Side-chain choices in a minibinder against a cobalt transporter subunit

The binder covers a surface of helices, strands and loops where hydrophobic side chains lie among charged ones. This surface belongs to a putative cobalt ABC transporter ATP-binding protein from bacteria.

Target sequence: MTDRTAVPILALEQATYRYAGRERGVLHACSIALGGEKVGLIGPNGSGKTTLLQCLIGILQPHAGVLRFKGEIVADKNSLRTMRRHVGFVFQQADDQLFSPTVLEDVAFGPLNLGMTPEEAEAIARSTLASLGLSGYEARVCHRLSGGEKRLVALATVLAMSPELLLLDEPTNDLDPVMRKRIISIVNKLPQGMLIVSHDWDFLSRTVSSCLAMEDGRLTPVPMDVLHSHRHGDTADGDPQRPHLHATRPVNCG

The starting design, a helical minibinder of 65 residues: MEFVKKFKDLTEEGKEILVSFIEERQEKGLLYDEVVEKIKSSKIKDEELKRRLIYYVFFYIFFTE

The two are predicted to dock like this:
Amino acid sequence: MTDRTAVPILALEQATYRYAGRERGVLHACSIALGGEKVGLIGPNGSGKTTLLQCLIGILQPHAGVLRFKGEIVADKNSLRTMRRHVGFVFQQADDQLFSPTVLEDVAFGPLNLGMTPEEAEAIARSTLASLGLSGYEARVCHRLSGGEKRLVALATVLAMSPELLLLDEPTNDLDPVMRKRIISIVNKLPQGMLIVSHDWDFLSRTVSSCLAMEDGRLTPVPMDVLHSHRHGDTADGDPQRPHLHATRPVNCG
Amino acid sequence: MEFVKKFKDLTEEGKEILVSFIEERQEKGLLYDEVVEKIKSSKIKDEELKRRLIYYVFFYIFFTE
């Protein structure tokens, strides 16, 4: 990971967005810069997190503000296509990202669309699956996989395109504890920079190096010691995604 | 439209509907959020189909444009 503060991989600067037919905006001058580090994003449902993600991948164009990829403005089809080759997006609902009969077909989909031969795409798909501990899954039917397995396959579909940056939307939602630990291990081993949207503060405390909160369409930093001070019992007792001011001490959330 | 054939969880009717939205977008130069609004305001009664159409237009743009 680079520790430099020079040029981010992806940056959104002062983004303001309002959906058509609505009077109130969803994003209010949001700025975020993403490089080689893993960044968390917390906030209540409906606060603007999904809209922010869609602006970051250029699917929604903000009414004000600028999207930059490696310092260059992303403003036309060529710049959008270039950026999307390097930025991977993993949906919260894995079923929305898996649409082929077999795992191999789903994981090879991206490489084929990047112009690889079927042989090249299959080789990359198999290598990507192996890297996630999914050797032997190639012929399995996607619809018959467990939710956790679908989540891993969805991640494989994105990783097969060799992105520099990953945008993960609720990667541990509805996962059993064993699969959740597996996702933590995988995220920590992956070299990519990341933006991770999650309500799971323990997961974030184990995976990200910094964190932001989205509230009413505005981004603010969250000190990491706030994430580390949470225990599962404390979170269950009534502070479900709001930062607390606590003394800075490491907390083992194992 | 060969890309759309890859969405194997859609019926043939669903694929025809998806193609119609993609073609209208291309012909009229619509922005993504304008297509989303057209899908939401359409006569389609099946809300799950609307949701899938919105995501598949996203995938089409992301992978082909």
């Amino acid at each position: 990971m680079t520790d430099r503060t020079a040029v981010p991989i992806l940056a959104l600067e002062q983004a303001t967005y309002r959906y058509a037919g609505r009077e109130r905006g969803v994003l209010h001058a949001c700025s975020i810069a993403l490089g080689g580090e893993k960044v968390g994003l917390i906030g209540p449902n409906g606060s603007g997190k999904t809209t922010l993600l869609q602006c970051l991948i250029g699917i929604l164009q903000p009414h004000a503000g600028v999207l930059r990829f490696k310092g260059e403005i992303v403003a036309d089809k060529n710049s959008l296509r270039t950026m999307r080759r390097h930025v991977g997006f993993v949906f919260q609902q894995a079923d929305d990202q898996l649409f082929s009969p077999t795992v191999l077909e789903d994981v090879a989909f991206g490489p084929l669309n990047l112009g690889m031969t079927p042989e090249e795409a299959e080789a990359i798909a198999r290598s990507t699956l192996a890297s996630l501990g999914l050797s032997g899954y190639e012929a399995r039917v996607c619809h018959r996989l467990s939710g956790g397995e679908k989540r891993l396959v969805a991640l494989a579909t994105v990783l097969a395109m060799s992105p520099e940056l990953l945008l993960l939307d609720e990667p541990t939602n509805d996962l059993d504890p064993v699969m959740r630990k597996r996702i933590i291990s995988i995220v920590n081993k992956l070299p990519q920079g990341m933006l991770i949207v999650s309500h799971d503060w323990d997961f974030l405390s184990r995976t990200v190096s910094s964190c932001l909160a989205m509230e009413d369409g505005r981004l603010t930093p969250v000190p990491m010691d706030v994430l580390h001070s949470h225990r599962h019992g404390d979170t269950a007792d009534g502070d479900p995604q709001r930062p607390h001011l606590h003394a800075t001490r490491p907390v083992n959330c194992g | 439209m060969e890309f759309v054939k890859k969405f194997k969880d859609l019926t043939e009717e669903g694929k025809e509907i998806l193609v119609s939205f993609i073609e209208e977008r291309q012909e009229k130069g619509l922005l993504y959020d304008e297509v989303v609004e057209k899908i939401k305001s359409s006569k389609i009664k099946d809300e799950e189909l609307k949701r899938r159409l919105i995501y598949y237009v996203f995938f089409y743009i992301f992978f082909t444009e």

All structures and binding outcomes here are computed predictions, not measurements. Each variant mutates the current lead, meaning the best binder so far.

1. F63→I/E65→V. Binder F63, on the fourth helix, rests against target F109 and M161, while the terminal E65 only grazes target K77, R81 and R84. Computed binding goes down, and the start remains the current lead. The variant has no reliable placement on the target. Isoleucine may fill the hydrophobic site less well than a ring, though either mutation could be responsible.

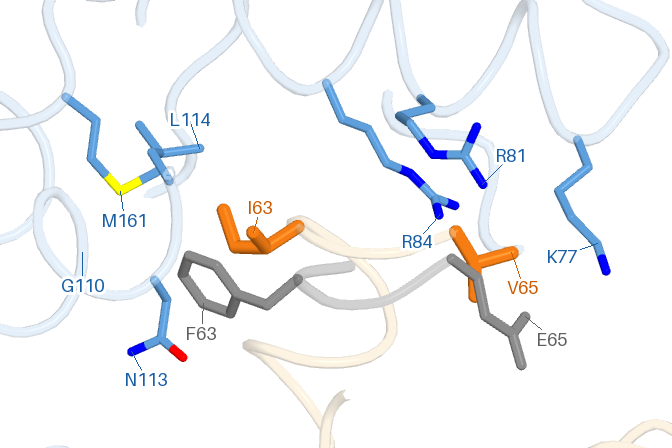
F63→I/E65→V near target K77, R81, R84 and M161, with old side chains gray, new ones orange and target residues blue. In every panel, a dashed line is a polar contact in that particular model; the text goes by what most predictions agree on, which may be fewer bonds.

2. K8→Y/E65→Y. Binder loop residue K8 touches target P101 and forms a salt bridge with target E105, whereas binder E65 makes little contact. The pair lowers computed binding and is dropped. The pose is uncertain, but a neutral tyrosine cannot keep the salt bridge, which is a plausible cost.

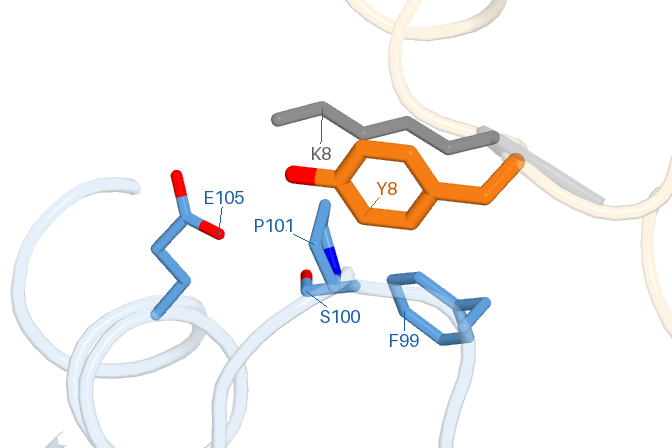
K8→Y, overlaid on the earlier pose, near target P101 and E105.

3. K6→G/F62→E. Binder K6 lies against target F109 and hydrogen-bonds to target N113, and binder F62 leans on target R84. Computed binding falls, with no dependable pose. Glycine may loosen the first helix, and glutamate, although opposite in charge to arginine, lacks the ring's broad packing face.

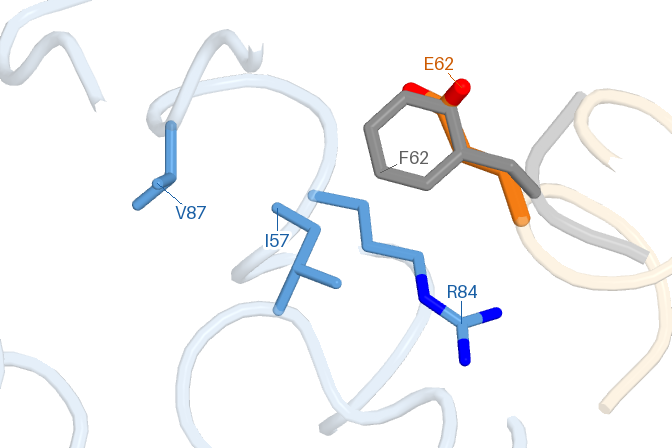
F62→E beside target I57, R84 and V87.

4. D33→T/R51→K. Binder D33 hydrogen-bonds to target Y17, and binder R51 forms a salt bridge with target D96. Down goes computed binding, and the new contacts cannot be assigned. Lysine preserves the positive charge, so the loss may reflect arginine's particular geometry or the missing aspartate.

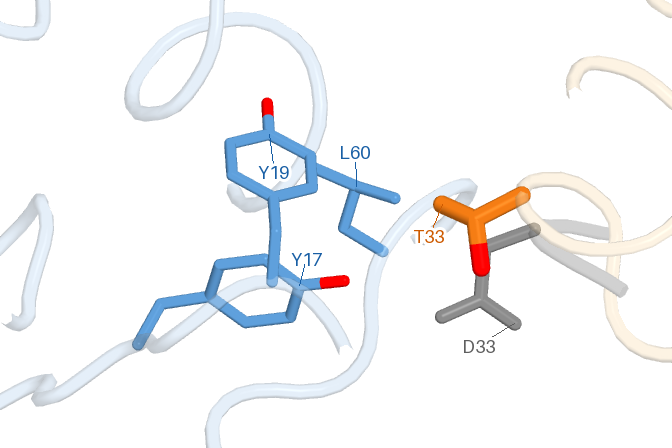
D33→T beside target Y17, Y19 and L60.

5. K8→I/R52→I. Binder K8 and R52 form salt bridges with target E105 and D96, respectively. Computed binding drops, and the variant finds no convincing position. Hydrophobic replacements probably suit these acidic sites poorly.

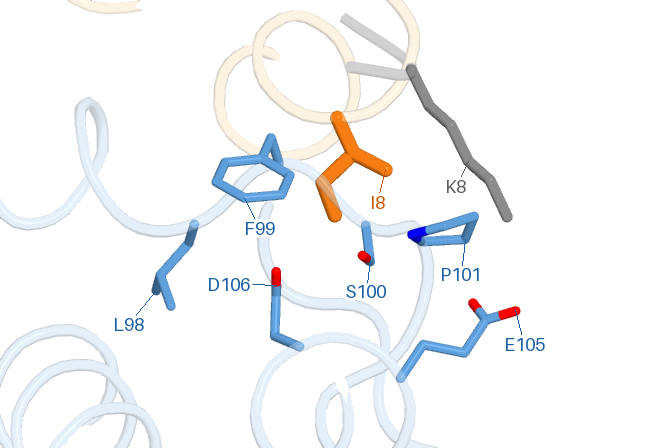
K8→I, overlaid on the earlier pose, near target F99, P101 and E105.

6. F3→V/D33→N. Binder F3 contacts target F109, while binder D33 bonds to target Y17. The result is lower computed binding and an unsettled pose. Valine may be too short to reach the target's ring, and asparagine may accept the hydrogen bond less well than aspartate.

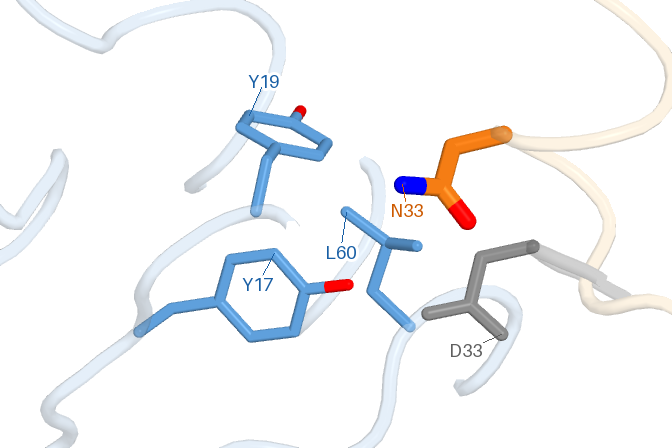
D33→N beside target Y17, Y19 and L60.

7. K6→N/R52→G. Binder K6 meets target F109 and N113, and binder R52 pairs with target D96. Computed binding declines, leaving no trustworthy view of the interface. Glycine cannot form the salt bridge, and both replacements tend to destabilize helices, so either effect could contribute.

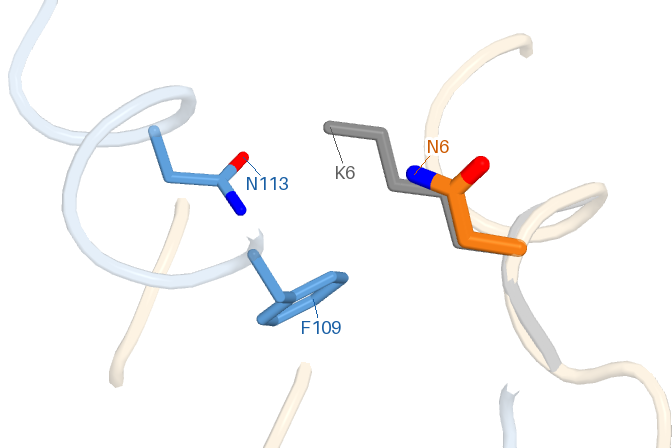
K6→N, overlaid on the earlier pose, near target F109 and N113.

8. K6→N/Y56→N. The same mutation facing target F109 and N113 now accompanies one at binder Y56, which brushes target D96 and F99. Computed binding again goes down without a clear pose, so the start is still the current lead. Asparagine at position 6 is suspect, but it has not been tested alone.

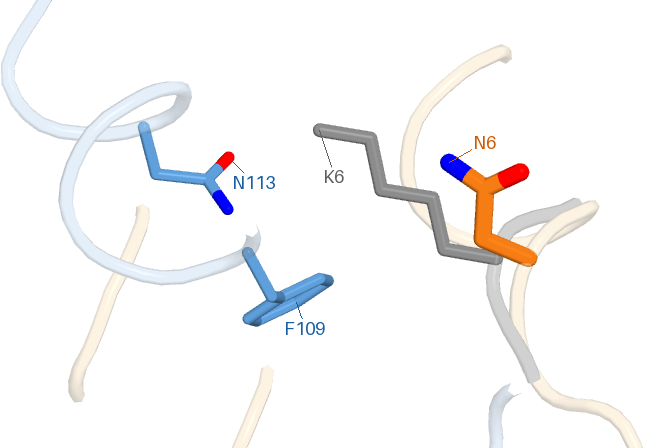
K6→N with target F109 and N113, superimposed on the earlier pose.

9. E48→R/F59→L. Binder E48 has no stable target contact, whereas binder F59 sits against target F91, D96, Q97 and F99. Computed binding goes up, and this variant becomes the current lead. Binder R48 also lacks a steady partner and L59 only skims target F109, but binder F63 gains contact with target G110. The smaller leucine may let the helix settle differently, although the charge reversal could also help.

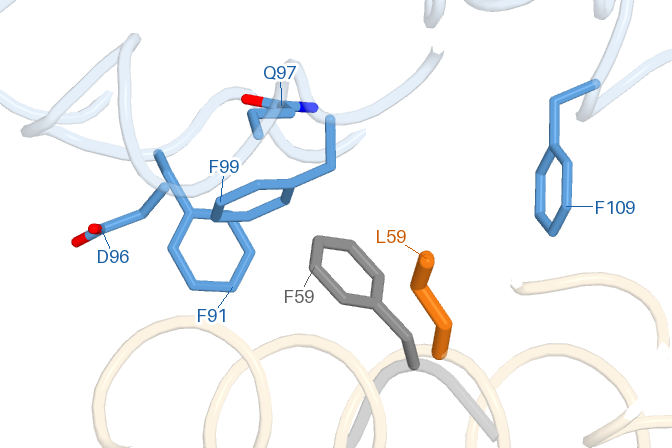
F59→L among target F91, D96, Q97, F99 and F109.

10. K6→Q/I61→M. Binder K6 engages target F109 and N113, and binder I61 makes a backbone hydrogen bond to target R84. Computed binding rises, and both mutations are carried forward. Q6 keeps the F109 contact and N113 hydrogen bond, while M61 keeps the backbone bond and touches target I59. Binder K8 also regains its salt bridge with target E105. Position 6 apparently needs no charge, but neither mutation can be credited alone.

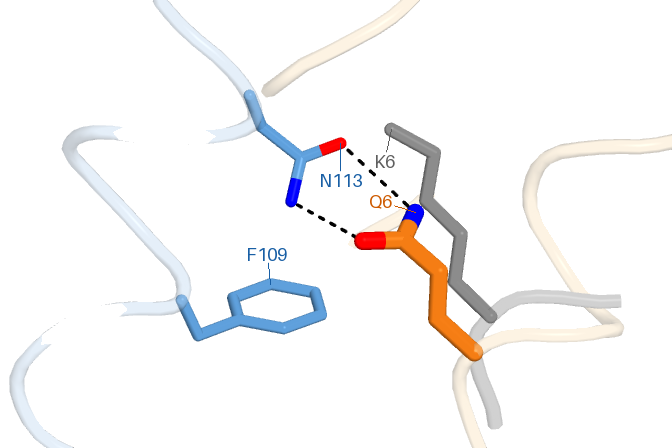
K6→Q beside target F109 and N113.

11. F3→S/R52→V. Binder F3 covers target F109 and N113, while binder R52 now hydrogen-bonds to the backbone of target D95 and L98 and lies on target F99. Computed binding goes down sharply, and the current lead stands. No reliable pose emerges, probably because these short side chains replace neither the ring's packing nor arginine's hydrogen bonds.

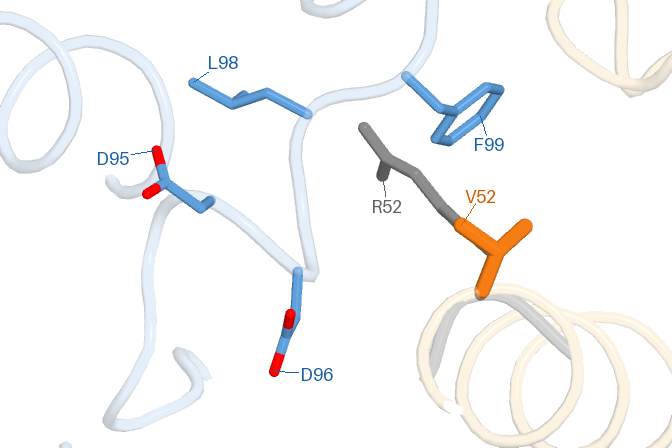
R52→V, overlaid on the earlier pose, near target D95, D96, L98 and F99.

12. L31→A/M61→I. Binder loop residue L31 scarcely reaches target Y17, and binder M61 contacts target I59 and R84. A large rise in computed binding makes this the current lead. A31 and the restored I61 make the same contacts as their predecessors, but binder Y32 now touches target Q54, and binder D33 touches target L60. Trimming position 31 may let the adjoining third helix sit closer, though isoleucine may contribute too.

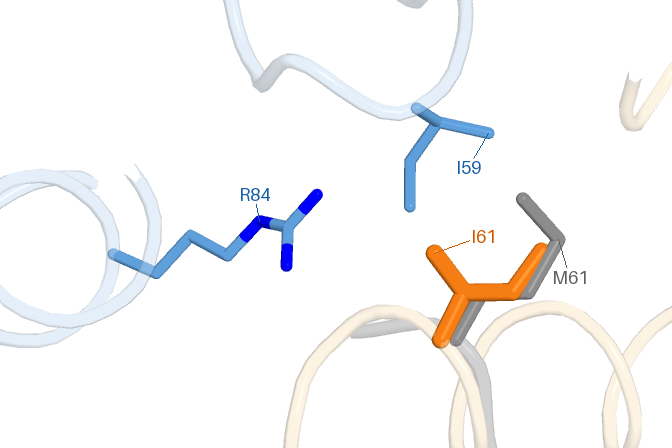
M61→I beside target I59 and R84.

13. F3→I/D33→L. Binder F3 rests on target F109 and N113, while binder D33 hydrogen-bonds to target Y17 and nestles against target Y19 and L60. Computed binding moves down, so neither mutation is kept. I3 retains both partners, but L33 loses Y17. Binder E34 also leaves target A20, while binder D9 picks up target F99. The missing hydrogen bond is a likely cost.

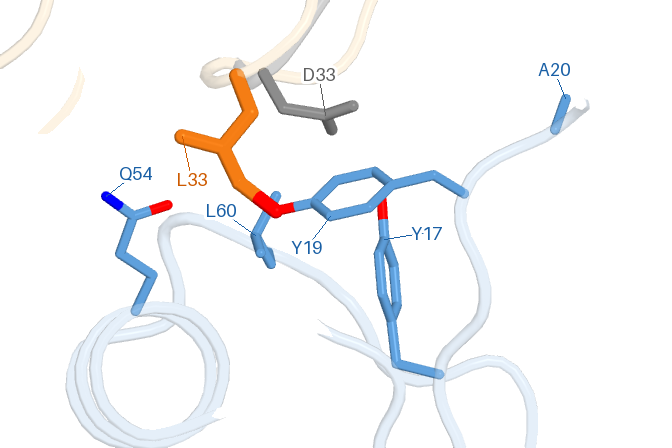
D33→L among target Y17, Y19, A20 and L60.

14. F3→L/F62→I. Binder F3 meets target F109 and N113, and binder F62 meets target I57 and R84. This variant has lower computed binding and is set aside. L3 keeps the same neighbors, while I62 holds R84 but trades target I57 for I59. Flat rings may cover one or both sites better than smaller branched chains.

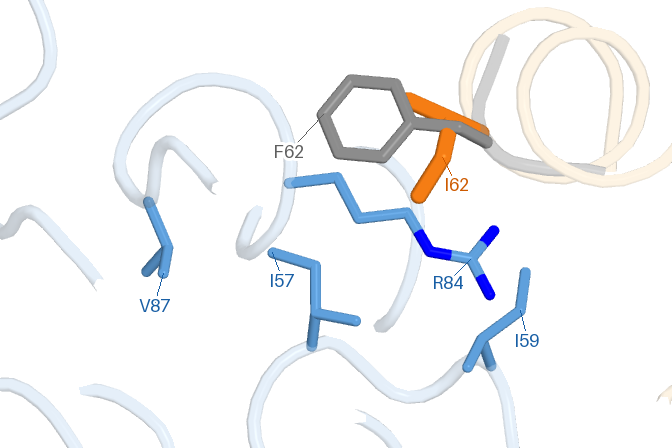
F62→I among target I57, I59, R84 and V87.

15. D33→E/Y55→F. Binder D33 bonds to target Y17, and binder Y55 lies against target F91, D96, Q97 and F99. Computed binding goes down, leaving the current lead in place. F55 keeps those contacts, but E33 hydrogen-bonds to target Q54 instead of Y17. Binder F62 gains a backbone bond to target R84, while binder F3, E34 and R52 lose contacts with target N113, A20 and the D96 backbone, respectively. The longer acid may nudge the binder out of position, though the lost hydroxyl could also matter.

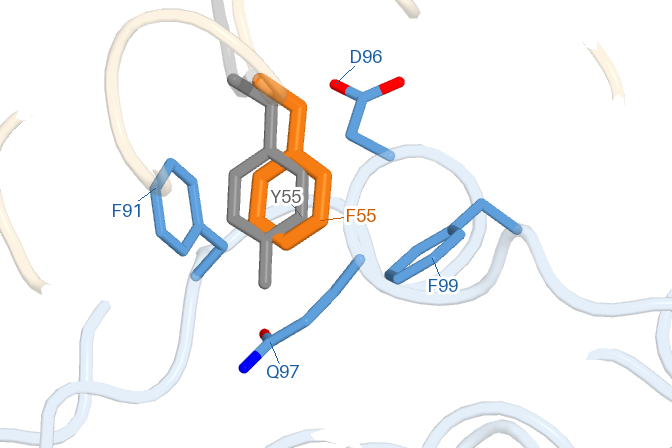
Y55→F among target F91, D96, Q97 and F99.

The best design overall is variant 12. It carries K6→Q/L31→A/E48→R/F59→L, and its computed binding is far above that of the start.

Final sequence: MEFVKQFKDLTEEGKEILVSFIEERQEKGLAYDEVVEKIKSSKIKDERLKRRLIYYVFLYIFFTE

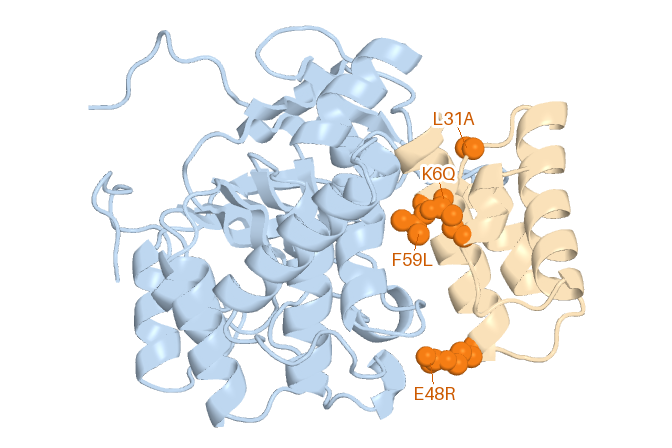
The final complex, with the target pale blue, the binder pale orange and side chains that differ from the start as orange spheres.

Against this target, the predictions favor a large hydrophobic face on the binder's fourth helix. Binder Y55 and F58 cover the area around target F91, I61 and F62 meet target I59 and I57, and F63 lies among target F109, L114 and M161. Leucine serves at binder position 59. On the same helix, arginines at 51 and 52 suit target D96 and the nearby backbone.

Elsewhere on the binder, the favored residues are a phenylalanine at 3 and a long hydrogen-bonding side chain at 6 for target F109 and N113, a lysine at 8 for target E105, a small residue at 31, and an aspartate at 33 for target Y17. The predictions argue against shrinking the rings at 3, 62 and 63, replacing K8, D33, R51 or R52, and putting glycine or asparagine into the contact helices. Because the mutations come in pairs, each single-position preference remains an inference.